User: The target is a Pseudomonadota endoribonuclease L-PSP, and the binder is a nanobody. How does the starting design sit on it?

Target: MSQITRIGTTARWSDVVIHNGTLYVVEVPATLEADLQSQTREVLTSLTRLLEENGSGVDKIVMATIYLKEIGDIAAFNELWDAWLPAGTAPVRCCVQARLAHDDYKVEIQLTAAV

Starting nanobody: QVQLQESGGGLVQPGGSLRLSCAASGFTFDDGVEYWVRQAPEKGLEWVSTILVFAGVTYYKDSVKGRFTVSRDNAKNTLYLQMNSLKPEDAAQYYCARAEKTDGYRTYRGQGTQVTVSS

Predicted complex (target, then binder):
Amino acid sequence: MSQITRIGTTARWSDVVIHNGTLYVVEVPATLEADLQSQTREVLTSLTRLLEENGSGVDKIVMATIYLKEIGDIAAFNELWDAWLPAGTAPVRCCVQARLAHDDYKVEIQLTAAV
Amino acid sequence: QVQLQESGGGLVQPGGSLRLSCAASGFTFDDGVEYWVRQAPEKGLEWVSTILVFAGVTYYKDSVKGRFTVSRDNAKNTLYLQMNSLKPEDAAQYYCARAEKTDGYRTYRGQGTQVTVSS
Repeated sequence: MSQITRIGTTARWSDVVIHNGTLYVVEVPATLEADLQSQTREVLTSLTRLLEENGSGVDKIVMATIYLKEIGDIAAFNELWDAWLPAGTAPVRCCVQARLAHDDYKVEIQLTAAV
Repeated sequence: QVQLQESGGGLVQPGGSLRLSCAASGFTFDDGVEYWVRQAPEKGLEWVSTILVFAGVTYYKDSVKGRFTVSRDNAKNTLYLQMNSLKPEDAAQYYCARAEKTDGYRTYRGQGTQVTVSS
């Protein structure tokens, strides 16, 4: 039975969970007034930090689920996403429209990654 | 509790400069997101710039990029906005804000400081 590592744990969530060499993370933007592009840059930068601090990296992402408030923003999102990924390292990916937990969240990203 | 106090607003001519300060207290984490928003009379809040405190990474609304600089003095727990080449459309009440992801998603905002740009 392998150890579960939990980082940034509250009563309702953890920032990062690691189990069996897999890292699980979800991020939302903090700057609610910002546009989709600025929120995406914020989320991707935070994800990079969380991955790297925990023995992973952007090149080790296995699966990504992207939730967009407006699916019409997917081209703007993809421009930032594609630039963020190292060449040849794209994960399996799902990108969908969703009503998010806060009306001003324009993006939420869920990742699994190898440690 | 998180408390934010802006200062440094005032009257300036077009092309002039101001430096806003936001003194912050009441938190123990250096991993928050801090940002500036502004509100002109009878308008909604407009995002101006953000600093990711943990990374020192900054982002700007396009209309202020190259003219405004956001920065933070971590030792003094103070956020700054250096505003150069001010234009009449920059006149607004400026608020600093801090978002924290401890025990929920919470955003704190100060009382604001007025920037007036007039010829």

Advisor: All structures and binding effects here are computed, not measured, and reflect a prediction model's judgment of the interface. Numbering runs sequentially along each chain, without an antibody scheme.

The nanobody's Val33 and Tyr35 in CDR1, with framework residues Val37 and Trp47, cover the target loop from Ala30 to Ala34. In CDR2, Leu52, Phe54 and Tyr59 lie along the target helix from Arg41 to Arg49. In CDR3, Lys101 forms a salt bridge with target Glu27, and Tyr105 rests against target Val28. This design is our first reference, and all swaps are in the nanobody.

User: What does Tyr35Asn + Thr107Met do?

Advisor: It is predicted to destabilize the complex greatly. Tyr35 lies against target Thr31 and hydrogen-bonds to Glu33, while Thr107 in CDR3 only grazes that loop. The variant has no reliable pose, so its contacts are unknown. Asparagine may be too short to replace the ring, but methionine could also contribute.

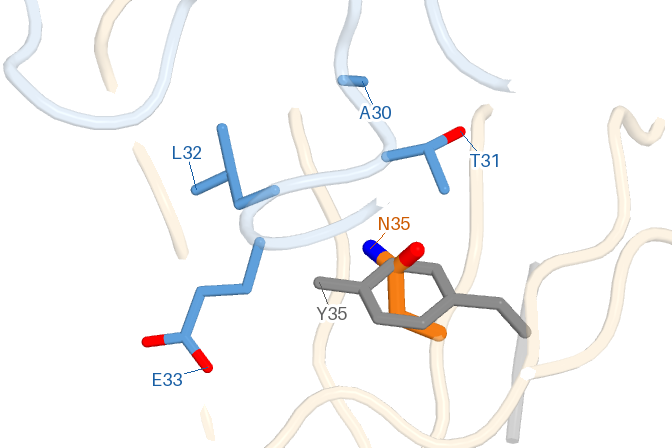
Tyr35Asn is shown beside target Thr31 and Glu33, with the old side chain gray, the new one orange and target residues blue. These views use one predicted model apiece and draw its polar contacts as dashes; some don't hold up in repeat predictions, and the text doesn't count them.

User: And Val33Arg + Lys101Tyr?

Advisor: Predicted affinity is much lower, and the binder cannot be placed with confidence. In the reference, Val33 fits against target Ala30 and Glu42, where arginine may be too long. Tyrosine also lacks the charge that pairs Lys101 with target Glu27.

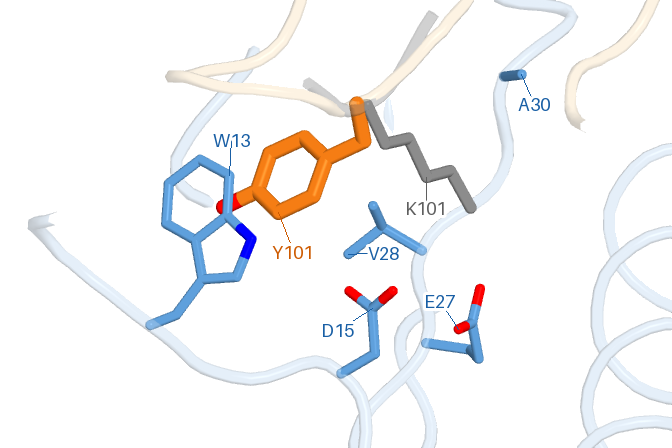
Lys101Tyr is overlaid on the reference pose near target Asp15 and Glu27.

User: How about Asp31Tyr + Tyr105Trp?

Advisor: This variant is expected to enhance affinity and becomes the reference. In CDR1, Asp31 hardly reaches target Arg49, whereas tyrosine lies against it and forms a hydrogen bond. Trp105 keeps the contact with target Val28, trades the target's own Tyr105 for Ala30, and hydrogen-bonds to Glu27 and the Val28 backbone. Both larger side chains plausibly cover more surface, though their contributions cannot be separated.

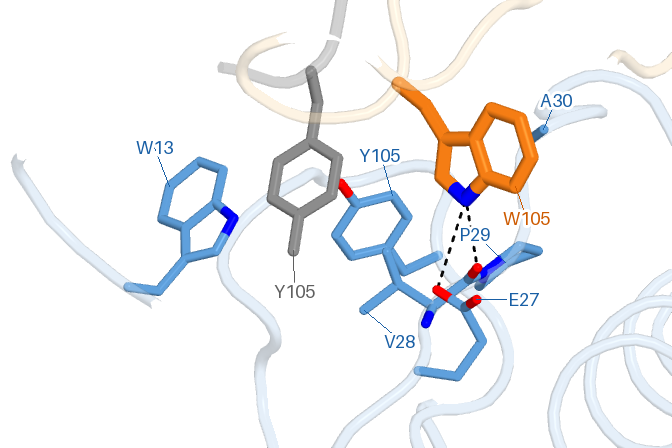
Tyr105Trp appears with target Glu27, Val28 and Ala30.

User: What happens with Gly32Ala + Lys101Arg + Asp103Glu?

Advisor: It scores above the reference, so all three swaps carry forward. Position 32 in CDR1 has no steady target contact either way. Lys101 by now pairs with target Asp15 and Glu27, as does arginine, and position 103 in CDR3 stays against target Thr10.

The differences lie elsewhere: binder Asp30 gains a salt bridge with target Arg49 and binder Tyr31 reaches target Leu50, while binder Tyr35 lets go of target Glu33. The benefit may therefore come from how the loops settle.

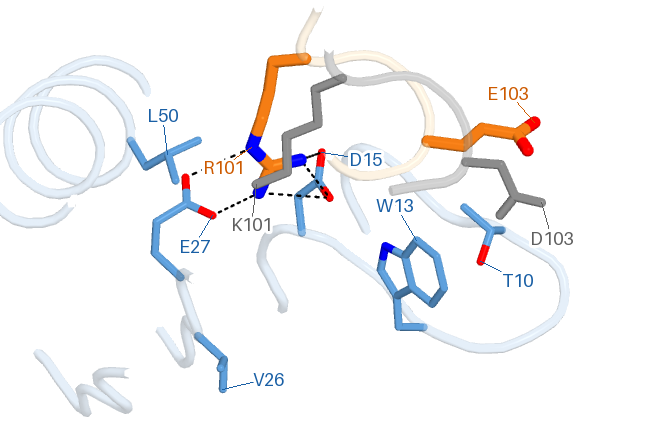
Lys101Arg and Asp103Glu are drawn with target Thr10, Asp15 and Glu27.

User: What about Tyr31Trp + Gly104Ile?

Advisor: It is a far poorer predicted binder. Trp31 still covers target Arg49 and Leu50 but lacks the hydrogen bond that Tyr31 now makes to target Ser46. In CDR3, Ile104 presses on target Trp13, which glycine only skims, and the binder's Glu103 backbone bonds to that tryptophan too. Losing the tyrosine hydroxyl or glycine's flexibility may outweigh these gains.

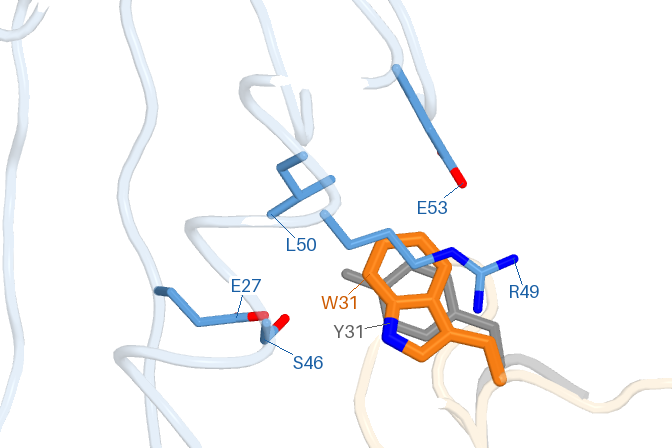
Tyr31Trp is shown against target Ser46, Arg49 and Leu50.

User: How does Glu103Asp + Trp105Tyr fare?

Advisor: Restoring these starting residues is expected to reduce affinity sharply. Asp103 still meets target Thr10. Binder Tyr105 hydrogen-bonds to target Glu27 and touches Val28, but gives up Ala30 and the Val28 backbone bond, suggesting that tryptophan fits this loop better. The salt bridge from binder Asp30 to target Arg49 also disappears.

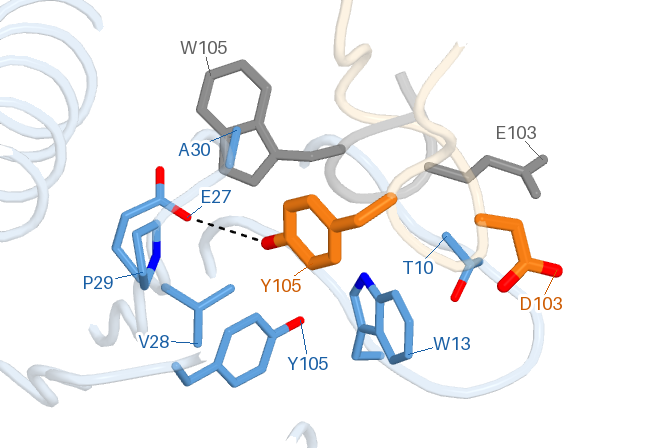
Trp105Tyr and Glu103Asp appear near target Thr10, Glu27, Val28 and Ala30.

User: And Tyr35Phe + Thr50Tyr?

Advisor: The pair scores far below the reference, with no dependable pose. In the reference, Tyr35 rests on target Thr31, which Thr50 in CDR2 just brushes. A ring at position 50 might crowd that spot, although the missing hydroxyl at 35 could matter too.

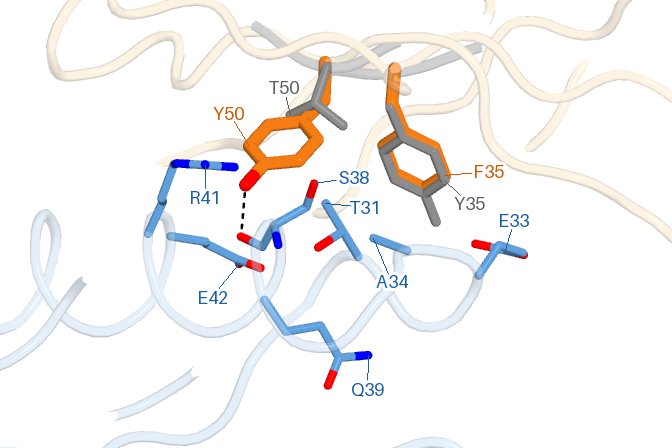
Thr50Tyr and Tyr35Phe are shown around target Thr31, Glu33 and Ser38.

User: What comes of Tyr31His + Phe54Leu?

Advisor: Predicted affinity is far lower. His31 hydrogen-bonds to target Arg49 but loses Ser46 and Leu50. Phe54 spans target Thr45, Ser46 and Arg49, whereas leucine scarcely reaches Arg49. Binder Asp30 loses its salt bridge as well. The smaller side chains seem to leave this stretch of helix poorly covered.

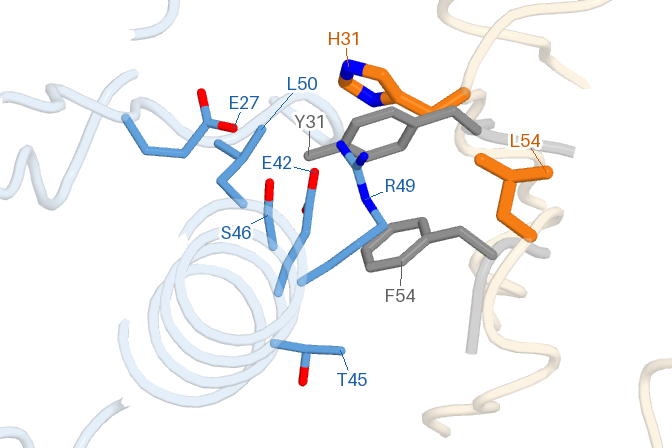
Tyr31His and Phe54Leu are drawn beside target Thr45, Ser46, Arg49 and Leu50.

User: What does Asp30Trp + Ala55Leu do?

Advisor: It is predicted to destabilize the complex. In CDR1, Trp30 replaces the salt bridge to target Arg49 with a glancing touch. In CDR2, Ala55 only grazes target Thr45, while leucine settles on Arg49. Binder Tyr35 and Tyr59 gain hydrogen bonds, but Tyr31, Val33 and Phe54 each lose some packing. Nonpolar contact with the arginine may be a poor substitute for pairing with its charge.

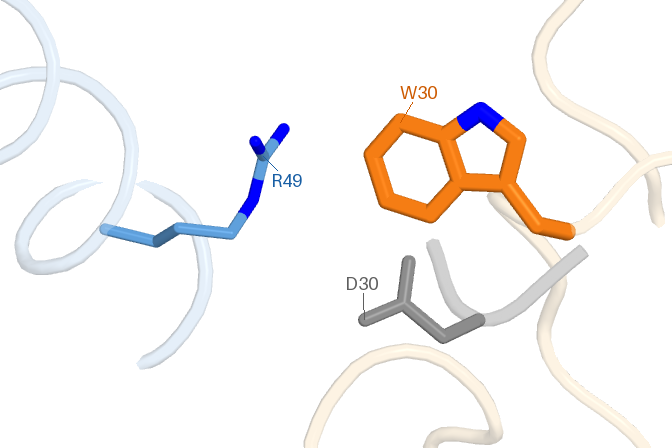
Asp30Trp is shown next to target Arg49.

User: How about Val33Tyr + Phe54Tyr + Ala99Arg?

Advisor: This is a much poorer predicted binder, and its placement is uncertain. Val33 sits against target Ala30 and Glu42, and Ala99 in CDR3 lightly touches the same alanine, so larger residues may not fit. Tyr54 also adds a hydroxyl to a ring that lies on the target helix. No single swap can be blamed.

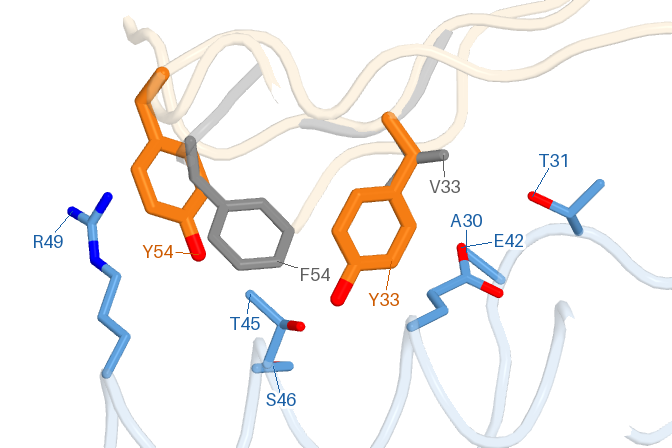
Val33Tyr and Phe54Tyr are overlaid on the reference pose near target Ala30, Glu42 and Arg49.

User: And Thr50Ala + Leu52Tyr?

Advisor: It scores far below the reference. Ala50 loses a faint contact with target Thr31, and binder Trp47 also leaves that residue. Yet Tyr52 keeps leucine's contacts with target Glu42 and Thr45 and adds hydrogen bonds to the backbone of Ser38 and Glu42, while binder Tyr35 regains target Glu33. The contacts do not explain so large a drop.

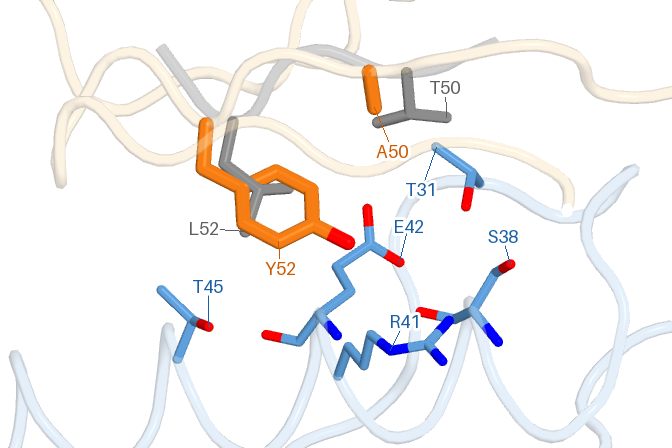
Leu52Tyr and Thr50Ala appear with target Thr31, Ser38, Glu42 and Thr45.

User: What about Val33Lys + Arg101Tyr?

Advisor: These swaps are expected to reduce affinity greatly, and no trustworthy pose emerges. Tyrosine cannot reproduce arginine's salt bridges with target Asp15 and Glu27. Lysine puts a long, charged chain where valine meets target Ala30 and Glu42. Like arginine and tyrosine there, it may be too large, though none is tested alone.

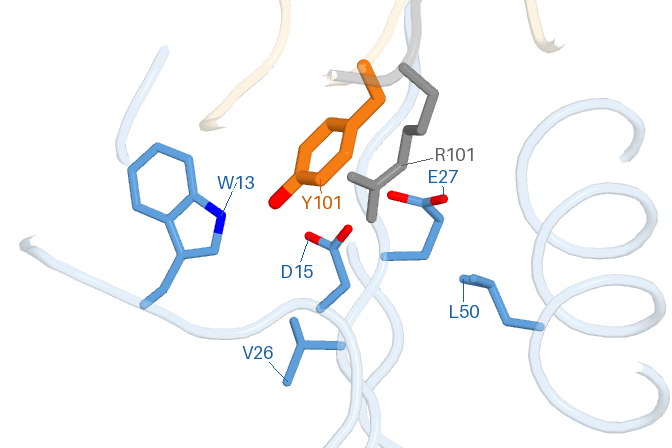
Arg101Tyr is superimposed on the reference pose beside target Asp15 and Glu27.

User: How does Thr102His + Glu103Val + Trp105Met fare?

Advisor: This CDR3 variant has much lower predicted affinity. Thr102 only skims target Asp15, whereas His102 lies against Asp15 and Trp13 and bonds to the latter through its backbone. Position 103 moves from target Thr10 to Trp13. Met105 loses the hold on target Val28 and Ala30, merely brushing the target's Tyr105, and binder Asp30 loses its salt bridge. The new contacts apparently cannot compensate.

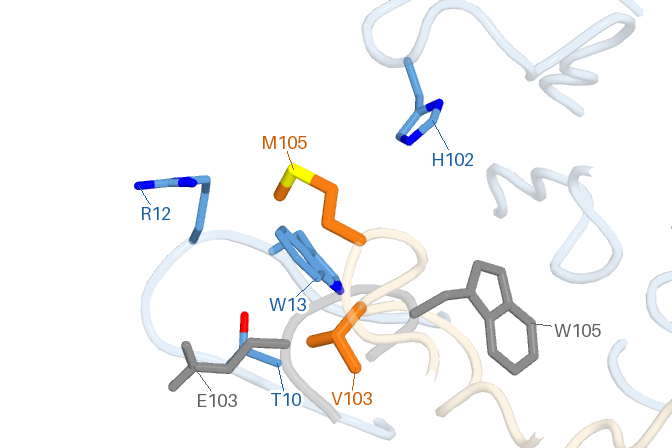
Trp105Met and Glu103Val are shown near target Thr10 and Trp13, with the old binder laid onto the new pose.

User: What happens with Glu103Ile + Trp105Tyr?

Advisor: It is predicted to destabilize the complex strongly. Ile103 keeps target Thr10 and adds Trp13. Binder Tyr105 covers target Val28, Pro29 and Ala30 but lacks tryptophan's bond to the Val28 backbone, and binder Asp30 again parts from target Arg49. With packing preserved, these polar losses are a plausible cause.

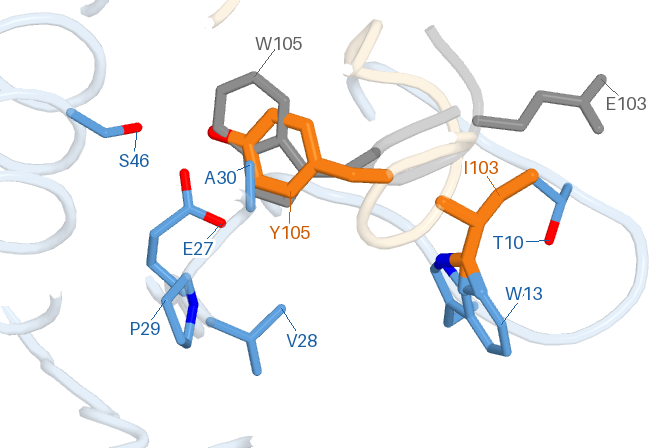
Trp105Tyr and Glu103Ile are drawn with target Thr10, Trp13, Val28 and Pro29.

User: And Leu52Ile + Tyr59Val?

Advisor: It is a better predicted binder and becomes the reference. Ile52 retains target Glu42 and Thr45 and adds Arg41. Val59 keeps tyrosine's contact with target Arg41 and adds Ser38, although binder Trp47 slips off target Thr31. Compact, branched side chains may fit more closely against this helix, but either swap could be responsible.

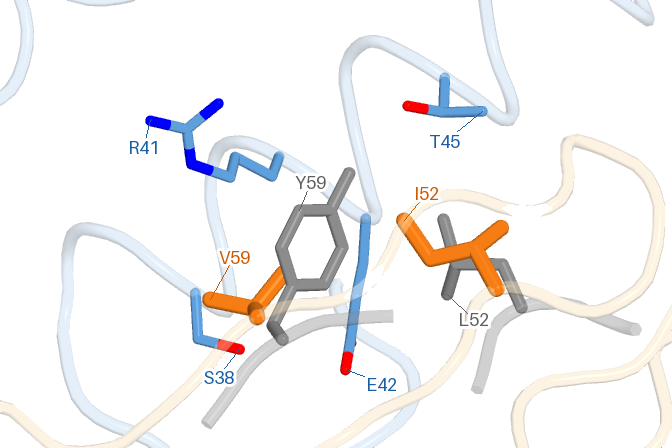
Leu52Ile and Tyr59Val appear along target Ser38, Arg41, Glu42 and Thr45.

User: What does Tyr31Glu + Phe54Thr + Val59Tyr do?

Advisor: It scores far below the new reference. Glu31 forms a salt bridge with target Arg49 but gives up Ser46 and Leu50, and binder Asp30 loses its own bridge. Thr54 hardly reaches the helix that phenylalanine covers. Tyr59 hydrogen-bonds to target Thr45 and the Arg41 backbone while losing Ser38. The added polar contacts seem unable to replace the aromatic packing at 31 and 54.

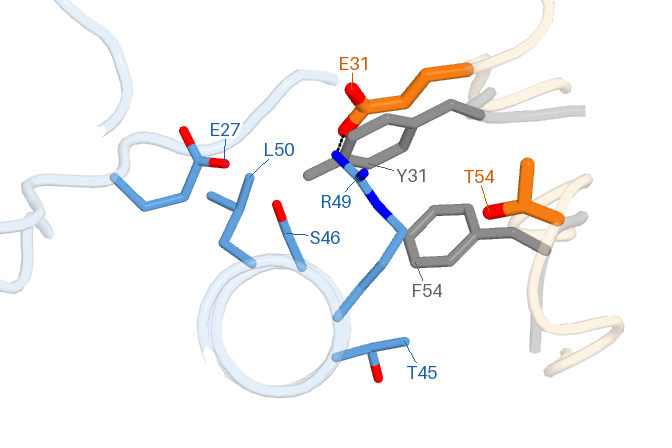
Tyr31Glu and Phe54Thr are shown with target Thr45, Ser46, Arg49 and Leu50.

User: Which design comes out best overall?

Advisor: The one carrying Asp31Tyr + Gly32Ala + Leu52Ile + Tyr59Val + Lys101Arg + Asp103Glu + Tyr105Trp. Its predicted affinity is far higher than the starting design's, and its interface is modelled with confidence.

Final nanobody: QVQLQESGGGLVQPGGSLRLSCAASGFTFDYAVEYWVRQAPEKGLEWVSTIIVFAGVTVYKDSVKGRFTVSRDNAKNTLYLQMNSLKPEDAAQYYCARAERTEGWRTYRGQGTQVTVSS

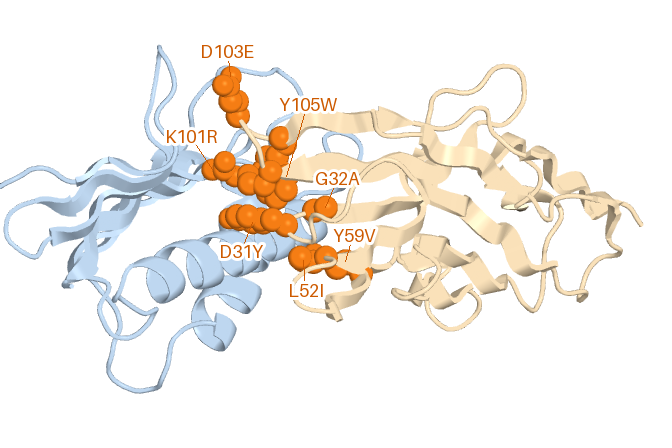
The final complex shows the target in pale blue and the binder in pale orange, with side chains changed from the start as orange spheres.

User: So what does this target want from a binder?

Advisor: The swaps come in groups, so individual preferences are inferences. Along the target helix, the predictions favor aromatic Tyr31 and Phe54 around target Ser46 and Arg49, acidic Asp30 paired with that arginine, and compact, nonpolar Ile52 and Val59 near target Arg41. In CDR3, they favor a positive charge at 101 for target Asp15 and Glu27, Glu103 beside target Thr10, and tryptophan at 105 to cover target Glu27 through Ala30 and bond to the backbone. Binder Val33, Tyr35, Val37 and Trp47 supply nonpolar and aromatic cover for the adjoining target loop.

The predictions argue against bulky residues at binder positions 33, 50 and 52, shrinking the rings at 31, 54 or 105, and removing the charge at 30 or 101. Extra hydrogen bonds or contact with target Trp13 are not expected to help when they cost these interactions.